Researcher: The target is the ubiquitin domain-containing protein 7SL RNA1 from Brassicaceae, possibly just one domain of it. The site is a largely hydrophobic patch of strands and loops, facing a helical minibinder.

Target: MKLFFGEILSGSSFEIEVDKSDTLLLVKQKIEKSQNIPVSKQFLAVNGVVILRDDLNVEQCQIVQESRLQVFISPEQKNPNHNNDQVIQTSSTVQFS

Starting binder: PSEEEILRRLERFLRGAEKSMDKLFDEILKKKSPKKRKKILKEKRMYIRFFKSLIRAIFEEGGGGSEETFKELEDIFVAFKRAIRKKYEKED

Here is the predicted structure of the unmutated complex.
């Protein structure tokens, strides 16, 4: 079934194809692949209620096609230079977590 | 600290966060046209509702009450406010 997500702050929407047996982790992974948003930055809400348990599946969360789905994307927390007032390099964009 | 004291600390955090959001949106509304006020206030209510749900969920999952948990709550609130400021950065 197709689920429609709204990003909380931008108001943008997108759709993700899911099965009832998909875990929320798999749903986040599909969002990551489709929207290029890291799973670690995603917070999902169903009908205004945030669900952090990624081990629950779509059916267990009582998600249906008419559910109001939202995602909050946490901003980037830090760049690699860690407040040392270093000059930012252009091509050194390798990130590690 | 007792469970009751920990829950009171959480409620104080949520009340303080809501007041901080009120101040942020007061500042935002000063920079926006009056025509957009109703829409922005509707968005404010949605953001506060979402934030409270997020904070309660993190508190419950983290086992509640540790200093590490409250630091995480503060970090998320700071990040949430930063994202809101960026959304409304453009003036009309």
């Amino acid at each position: 079934m197709k689920l429609f997500f709204g990003e909380i702050l931008s108001g943008s929407s997108f759709e993700i194809e899911v099965d009832k047996s998909d875990t929320l982790l798999l749903v986040k992974q599909k969002i990551e692949k489709s929207q290029n948003i890291p799973v670690s930055k995603q917070f999902l809400a169903v009908n205004g209620v945030v669900i952090l348990r990624d081990d629950l599946n779509v059916e267990q969360c009582q998600i249906v096609q008419e559910s109001r789905l939202q995602v909050f994307i946490s901003p980037e927390q830090k760049n690699p230079n860690h407040n040392n007032d270093q000059v930012i390099q252009t091509s050194s964009t390798v990130q590690f977590s | 600290p007792s469970e009751e004291e920990i829950l009171r600390r959480l409620e104080r955090f949520l009340r303080g966060a809501e007041k901080s959001m009120d101040k942020l949106f007061d500042e935002i509304l000063k920079k926006k046209s009056p025509k957009k006020r109703k829409k922005i206030l509707k968005e404010k209510r949605m953001y506060i509702r979402f934030f409270k749900s997020l904070i309660r969920a993190i508190f419950e999952e983290g086992g509640g009450g540790s200093e590490e948990t409250f630091k995480e709550l503060e970090d998320i609130f700071v990040a949430f406010k930063r994202a809101i400021r960026k959304k409304y950065e453009k003036e009309d």

Modeller: All structures and binding changes here are computed predictions, unconfirmed by measurement. The binder's second helix lies across target Ile8, Leu9, Phe43, Ala45, Val50, Leu52 and Phe72, while its third meets Leu9, Phe72 and Pro75. Each trial mutates the reference, the best binder so far.

Researcher: What about tyrosine 47 to methionine, phenylalanine 50 to isoleucine, isoleucine 58 to glutamate and glutamate 61 to isoleucine, all in the second helix?

Modeller: Predicted affinity falls sharply, with no reliable pose. Losing both rings may uncover target Ile8, Leu9 and Phe72, while binder Glu58 puts charge where isoleucine met target Leu52.

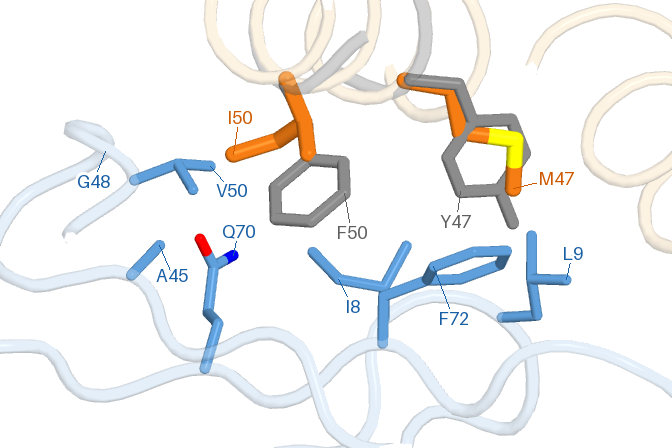
Phenylalanine 50 to isoleucine and tyrosine 47 to methionine, overlaid on the reference pose near target Ile8 and Leu9, with old side chains gray, new ones orange and target residues blue. Only one of the repeated predictions is pictured each time, with dashes for its possible hydrogen bonds; the text follows the consensus of the predictions, so the two can differ.

Researcher: And phenylalanine 50 to methionine, leucine 54 to glutamine, alanine 57 to isoleucine and glutamate 61 to aspartate?

Modeller: The calculation strongly disfavors them and cannot place the binder confidently. Binder Leu54 covered target Phe43 and Val50, a greasy surface that probably suits polar glutamine poorly.

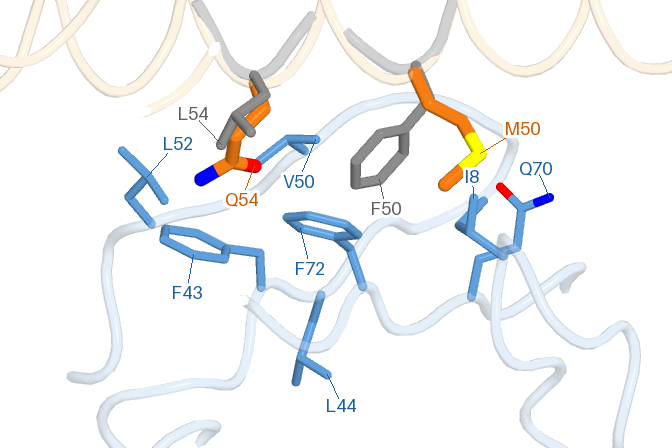
Phenylalanine 50 to methionine and leucine 54 to glutamine, overlaid on the reference pose near target Phe43 and Val50.

Researcher: In the third helix, aspartate 75 to lysine and isoleucine 76 to arginine?

Modeller: Predicted affinity rises, and this becomes the reference. Neither original residue had a lasting contact. In a shifted pose, binder Arg76 lies against target Phe43, though binder Ala79 loosens from target Pro75. Arginine's flat, charged tip suits aromatic rings, which may explain the pair's gain.

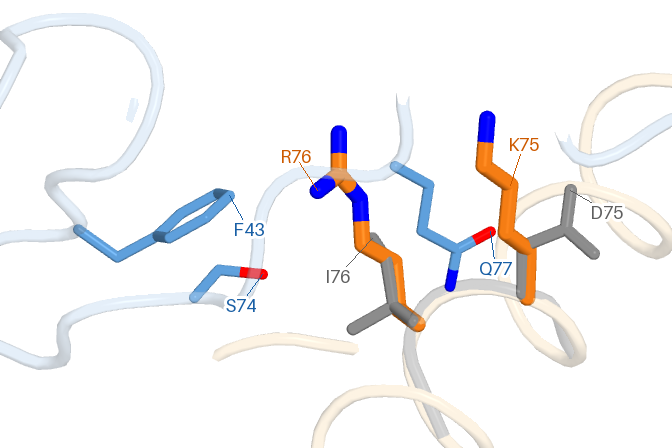
Isoleucine 76 to arginine and aspartate 75 to lysine near target Phe43 and Ser74, with the old binder overlaid on the new pose.

Researcher: Methionine 46 to isoleucine, in the second helix, with alanine 79 to isoleucine?

Modeller: These are expected to enhance affinity, and both carry forward. Position 46 still only grazes target Ile8 and Gln70. Binder Ile79 rests on target Pro75, which alanine scarcely reached, so added nonpolar contact is the likelier cause.

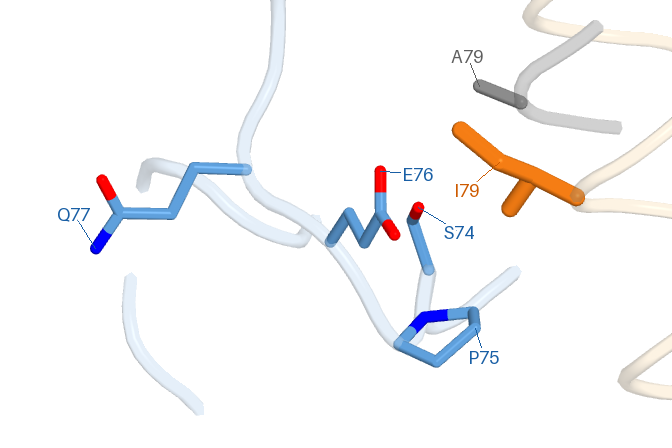
Alanine 79 to isoleucine beside target Pro75 and Glu76.

Researcher: Glycine 16 to glutamine, in the first helix, with glutamate 74 to lysine, in the third?

Modeller: They are predicted to be tolerated, without gain, so the reference stays. Neither position engages the target before or after, and small contact gains elsewhere bring no evident benefit.

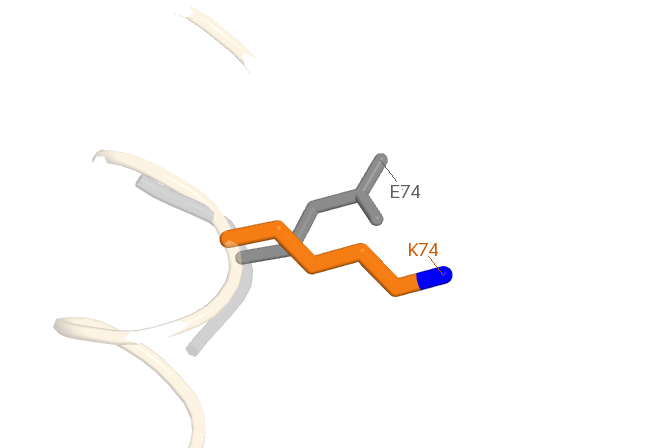
Glutamate 74 to lysine, with no target residue close enough to draw.

Researcher: Tyrosine 47 to methionine, serine 53 to leucine, alanine 57 to valine and phenylalanine 80 to histidine?

Modeller: The set is predicted to be severely damaging, leaving no dependable pose. In the reference, binder Tyr47 hydrogen-bonds to the backbone of target Leu9, and binder Ser53 to that of target Gly48 and Val50. Their replacements lack hydroxyls, a plausible part of the loss.

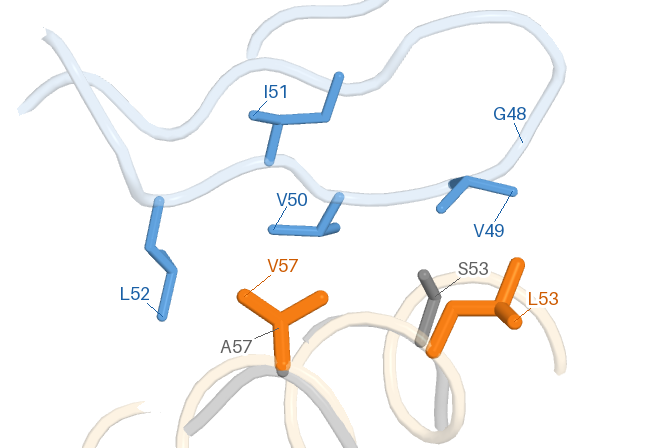
Serine 53 to leucine and alanine 57 to valine, overlaid on the reference pose near target Gly48, Val50 and Leu52.

Researcher: Glycine 16 to glutamine, glutamate 61 to aspartate, leucine 73 to methionine and isoleucine 84 to valine?

Modeller: The calculation favors this combination, which becomes the reference. Binder Gln16 now reaches target Phe96, and Asp61 keeps its predecessor's contact with target Leu52. In the third helix, position 73 remains uninvolved and 84 still brushes target Leu9. The new contact may help, but Gln16 brought no gain earlier, so credit belongs to the group.

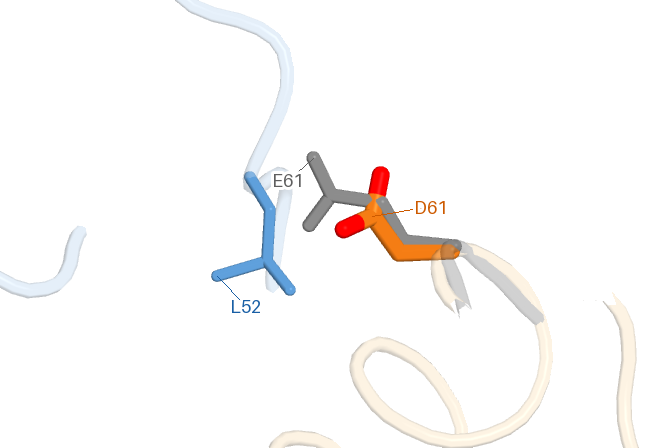
Glutamate 61 to aspartate beside target Leu52, with the old binder overlaid on the new pose.

Researcher: Lysine 23 to glutamate, in the first helix, with glutamate 74 to lysine?

Modeller: Predicted affinity holds level, so neither is kept. Position 23 stays off the target. Binder Lys74 gains contact with target Phe96, to no apparent advantage.

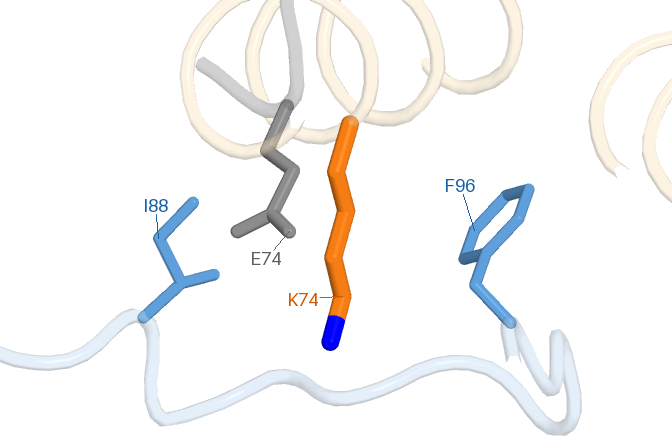
Glutamate 74 to lysine near target Ile88 and Phe96.

Researcher: Glutamate 3 to lysine, near the binder's start, with valine 78 to leucine, in the third helix?

Modeller: The calculation is indifferent, and the reference stands. Position 3 contacts no target residue either way. The longer leucine newly reaches target Phe96, so extra contact there seems insufficient.

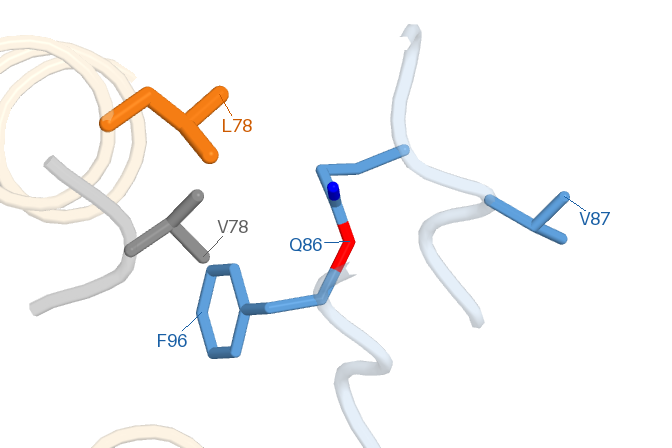
Valine 78 to leucine near target Val87 and Phe96.

Researcher: Phenylalanine 50 to tryptophan, lysine 75 to aspartate, arginine 82 to glutamate and lysine 87 to arginine?

Modeller: These are expected to reduce affinity greatly. The pose shifts, with binder Trp50 trading target Ala45 for Phe43, while binder Arg87 preserves lysine's backbone bond to target Leu9. Binder Arg82's salt bridge to target Glu76 disappears, and both new acids could repel that glutamate.

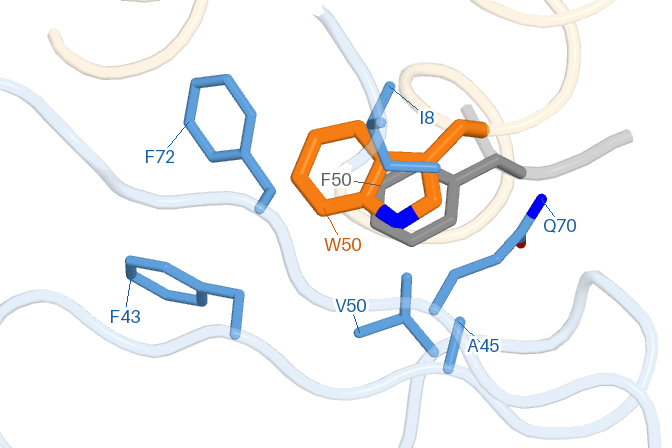
Phenylalanine 50 to tryptophan among target Ile8, Phe43, Val50 and Phe72.

Researcher: Phenylalanine 13 to tyrosine, phenylalanine 50 to tyrosine, lysine 75 to phenylalanine and phenylalanine 80 to histidine?

Modeller: Predicted affinity drops steeply, and no convincing pose emerges. The three original rings touched target Phe96, the patch around Ile8, and Phe72, respectively. Adding polar atoms to these nonpolar contacts may be costly.

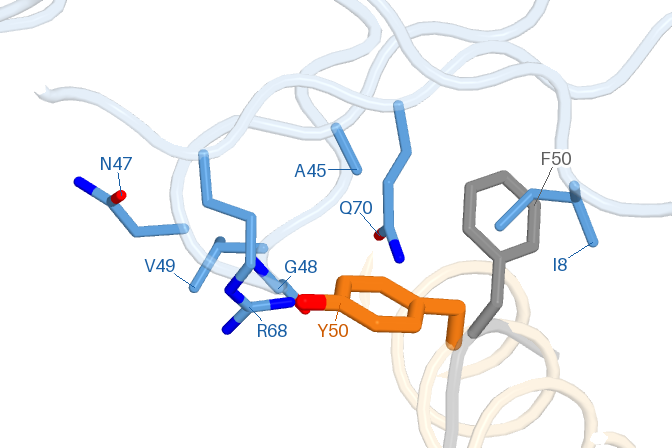
Phenylalanine 50 to tyrosine, overlaid on the reference pose near target Ile8, Ala45 and Gly48.

Researcher: Phenylalanine 77 to isoleucine with phenylalanine 80 to histidine, both in the third helix?

Modeller: The pair is strongly disfavored by the calculation. Position 77 loses target Phe96. Binder His80 keeps target Phe72 and adds Pro75, but the pose moves and binder Tyr47 loses target Ile8 and its bond to Leu9. These phenylalanines may help seat the neighboring helix.

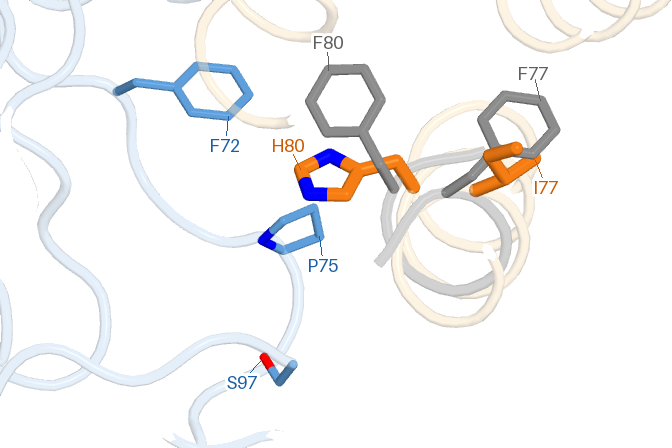
Phenylalanine 80 to histidine and phenylalanine 77 to isoleucine near target Phe72 and Pro75, with the old binder overlaid on the new pose.

Researcher: Tyrosine 47 to asparagine, phenylalanine 50 to leucine, valine 78 to asparagine and lysine 81 to asparagine?

Modeller: A large loss of affinity is predicted, and the pose is uncertain. Positions 78 and 81 had little target contact, so suspicion falls on the smaller replacements for the rings covering target Ile8 and Leu9.

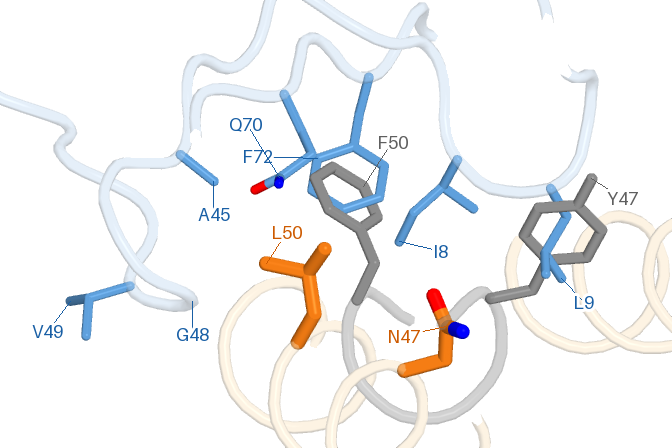
Phenylalanine 50 to leucine and tyrosine 47 to asparagine near target Ile8, Leu9 and Phe72.

Researcher: Serine 20 to arginine, in the first helix, with phenylalanine 50 to methionine, arginine 76 to tyrosine and arginine 82 to tryptophan?

Modeller: Together they are predicted to be very damaging. Position 20 loses a faint touch on target Phe96, while binder Met50 retains phenylalanine's partners. Binder Tyr76 keeps target Phe43 but lacks arginine's hydrogen bond to target Ser74, and the bridge to target Glu76 goes. The shifted pose also breaks backbone bonds from binder Tyr47 and Ser53, so lost polar anchoring may be responsible.

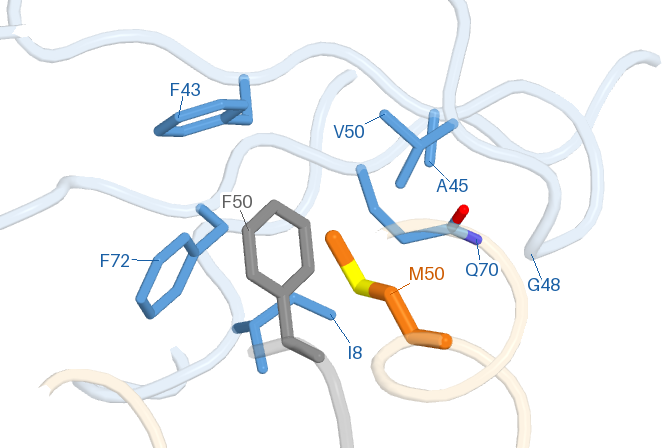
Phenylalanine 50 to methionine among target Ile8, Ala45, Val50 and Phe72.

Researcher: Leucine 54 to phenylalanine with alanine 57 to methionine?

Modeller: Predicted affinity plunges, without a trustworthy pose. Both original residues sit against target Val50, where larger side chains probably crowd the helix away.

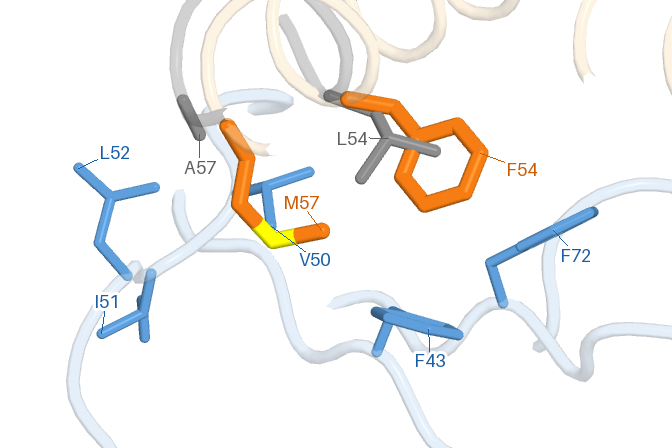
Alanine 57 to methionine and leucine 54 to phenylalanine near target Phe43, Val50 and Leu52.

Researcher: Alanine 57 to leucine with lysine 75 to arginine?

Modeller: The calculation heavily disfavors this and finds no credible placement. Position 75 only skimmed target Glu76 and keeps its charge, so bulk against target Val50 and Leu52 is the likelier problem. Every enlargement of binder Ala57 accompanies a steep predicted loss.

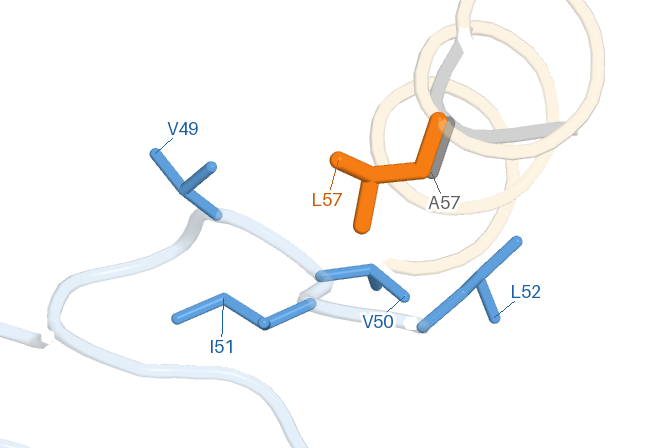
Alanine 57 to leucine, overlaid on the reference pose near target Val50 and Leu52.

Researcher: Lysine 23 to glutamate with lysine 81 to arginine?

Modeller: Both are predicted to be tolerated, with no improvement, and neither is kept. Position 23 remains uninvolved, and 81 loses a marginal contact with target Val94. The pose shifts, bringing binder Ile58 onto target Leu52 without evident benefit.

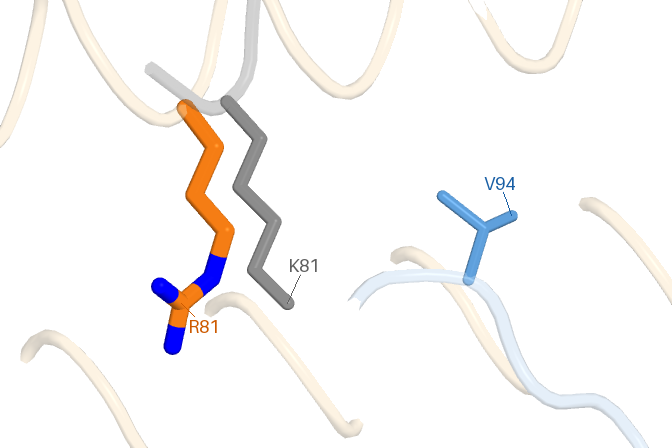
Lysine 81 to arginine near target Val94.

Researcher: Serine 20 to methionine with phenylalanine 50 to valine?

Modeller: Expected affinity falls a long way, and the pose becomes unreliable. The serine hardly met target Phe96, whereas binder Phe50 spanned target Ile8, Ala45, Val50 and Phe72. Valine is probably too short to do that.

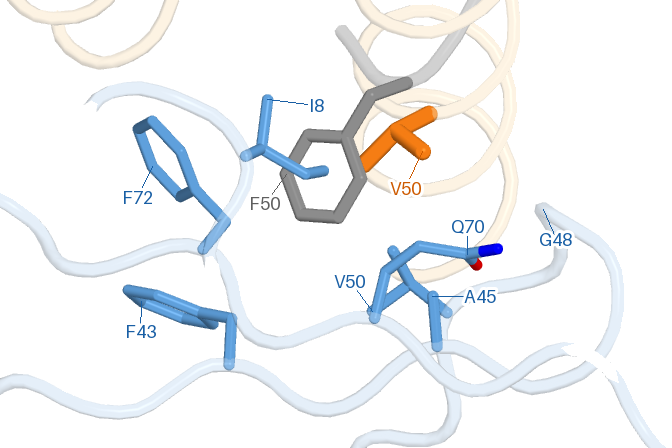
Phenylalanine 50 to valine among target Ile8, Ala45, Val50 and Phe72.

Researcher: Which design leads overall?

Modeller: The seventh trial's, with a confidently modelled interface and far higher predicted affinity than the start. It carries Gln16, Ile46, Asp61, Met73, Lys75, Arg76, Ile79 and Val84.

Its sequence: PSEEEILRRLERFLRQAEKSMDKLFDEILKKKSPKKRKKILKEKRIYIRFFKSLIRAIFEDGGGGSEETFKEMEKRFVIFKRAVRKKYEKED

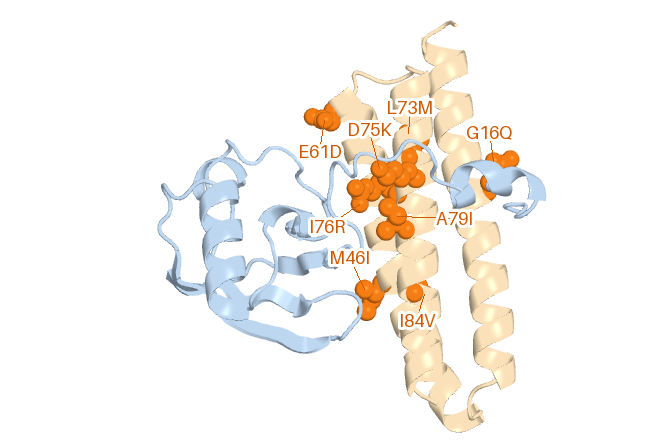
The final complex, with the target pale blue, the binder pale orange and side chains that differ from the start as orange spheres.

Researcher: What does this target want from a binder?

Modeller: The predictions favor a closely fitted nonpolar center: binder Phe50 on the patch around target Ile8, Leu54 and small Ala57 against target Val50, and Phe80 on target Phe72. Around it, binder Tyr47, Ser53 and Lys87 hydrogen-bond to the target's backbone. The favored third helix sets Arg76 against target Phe43 and Ser74, Ile79 on target Pro75, and positive Arg82 by target Glu76. Binder Phe13, Gln16 and Phe77 meet target Phe96, though further contact there brings no predicted gain.

The calculation argues against replacing the binder's Tyr47, Phe50 or Phe80, enlarging its Ala57, or putting acids near target Glu76. Because the mutations come in groups, each single-position preference remains an inference.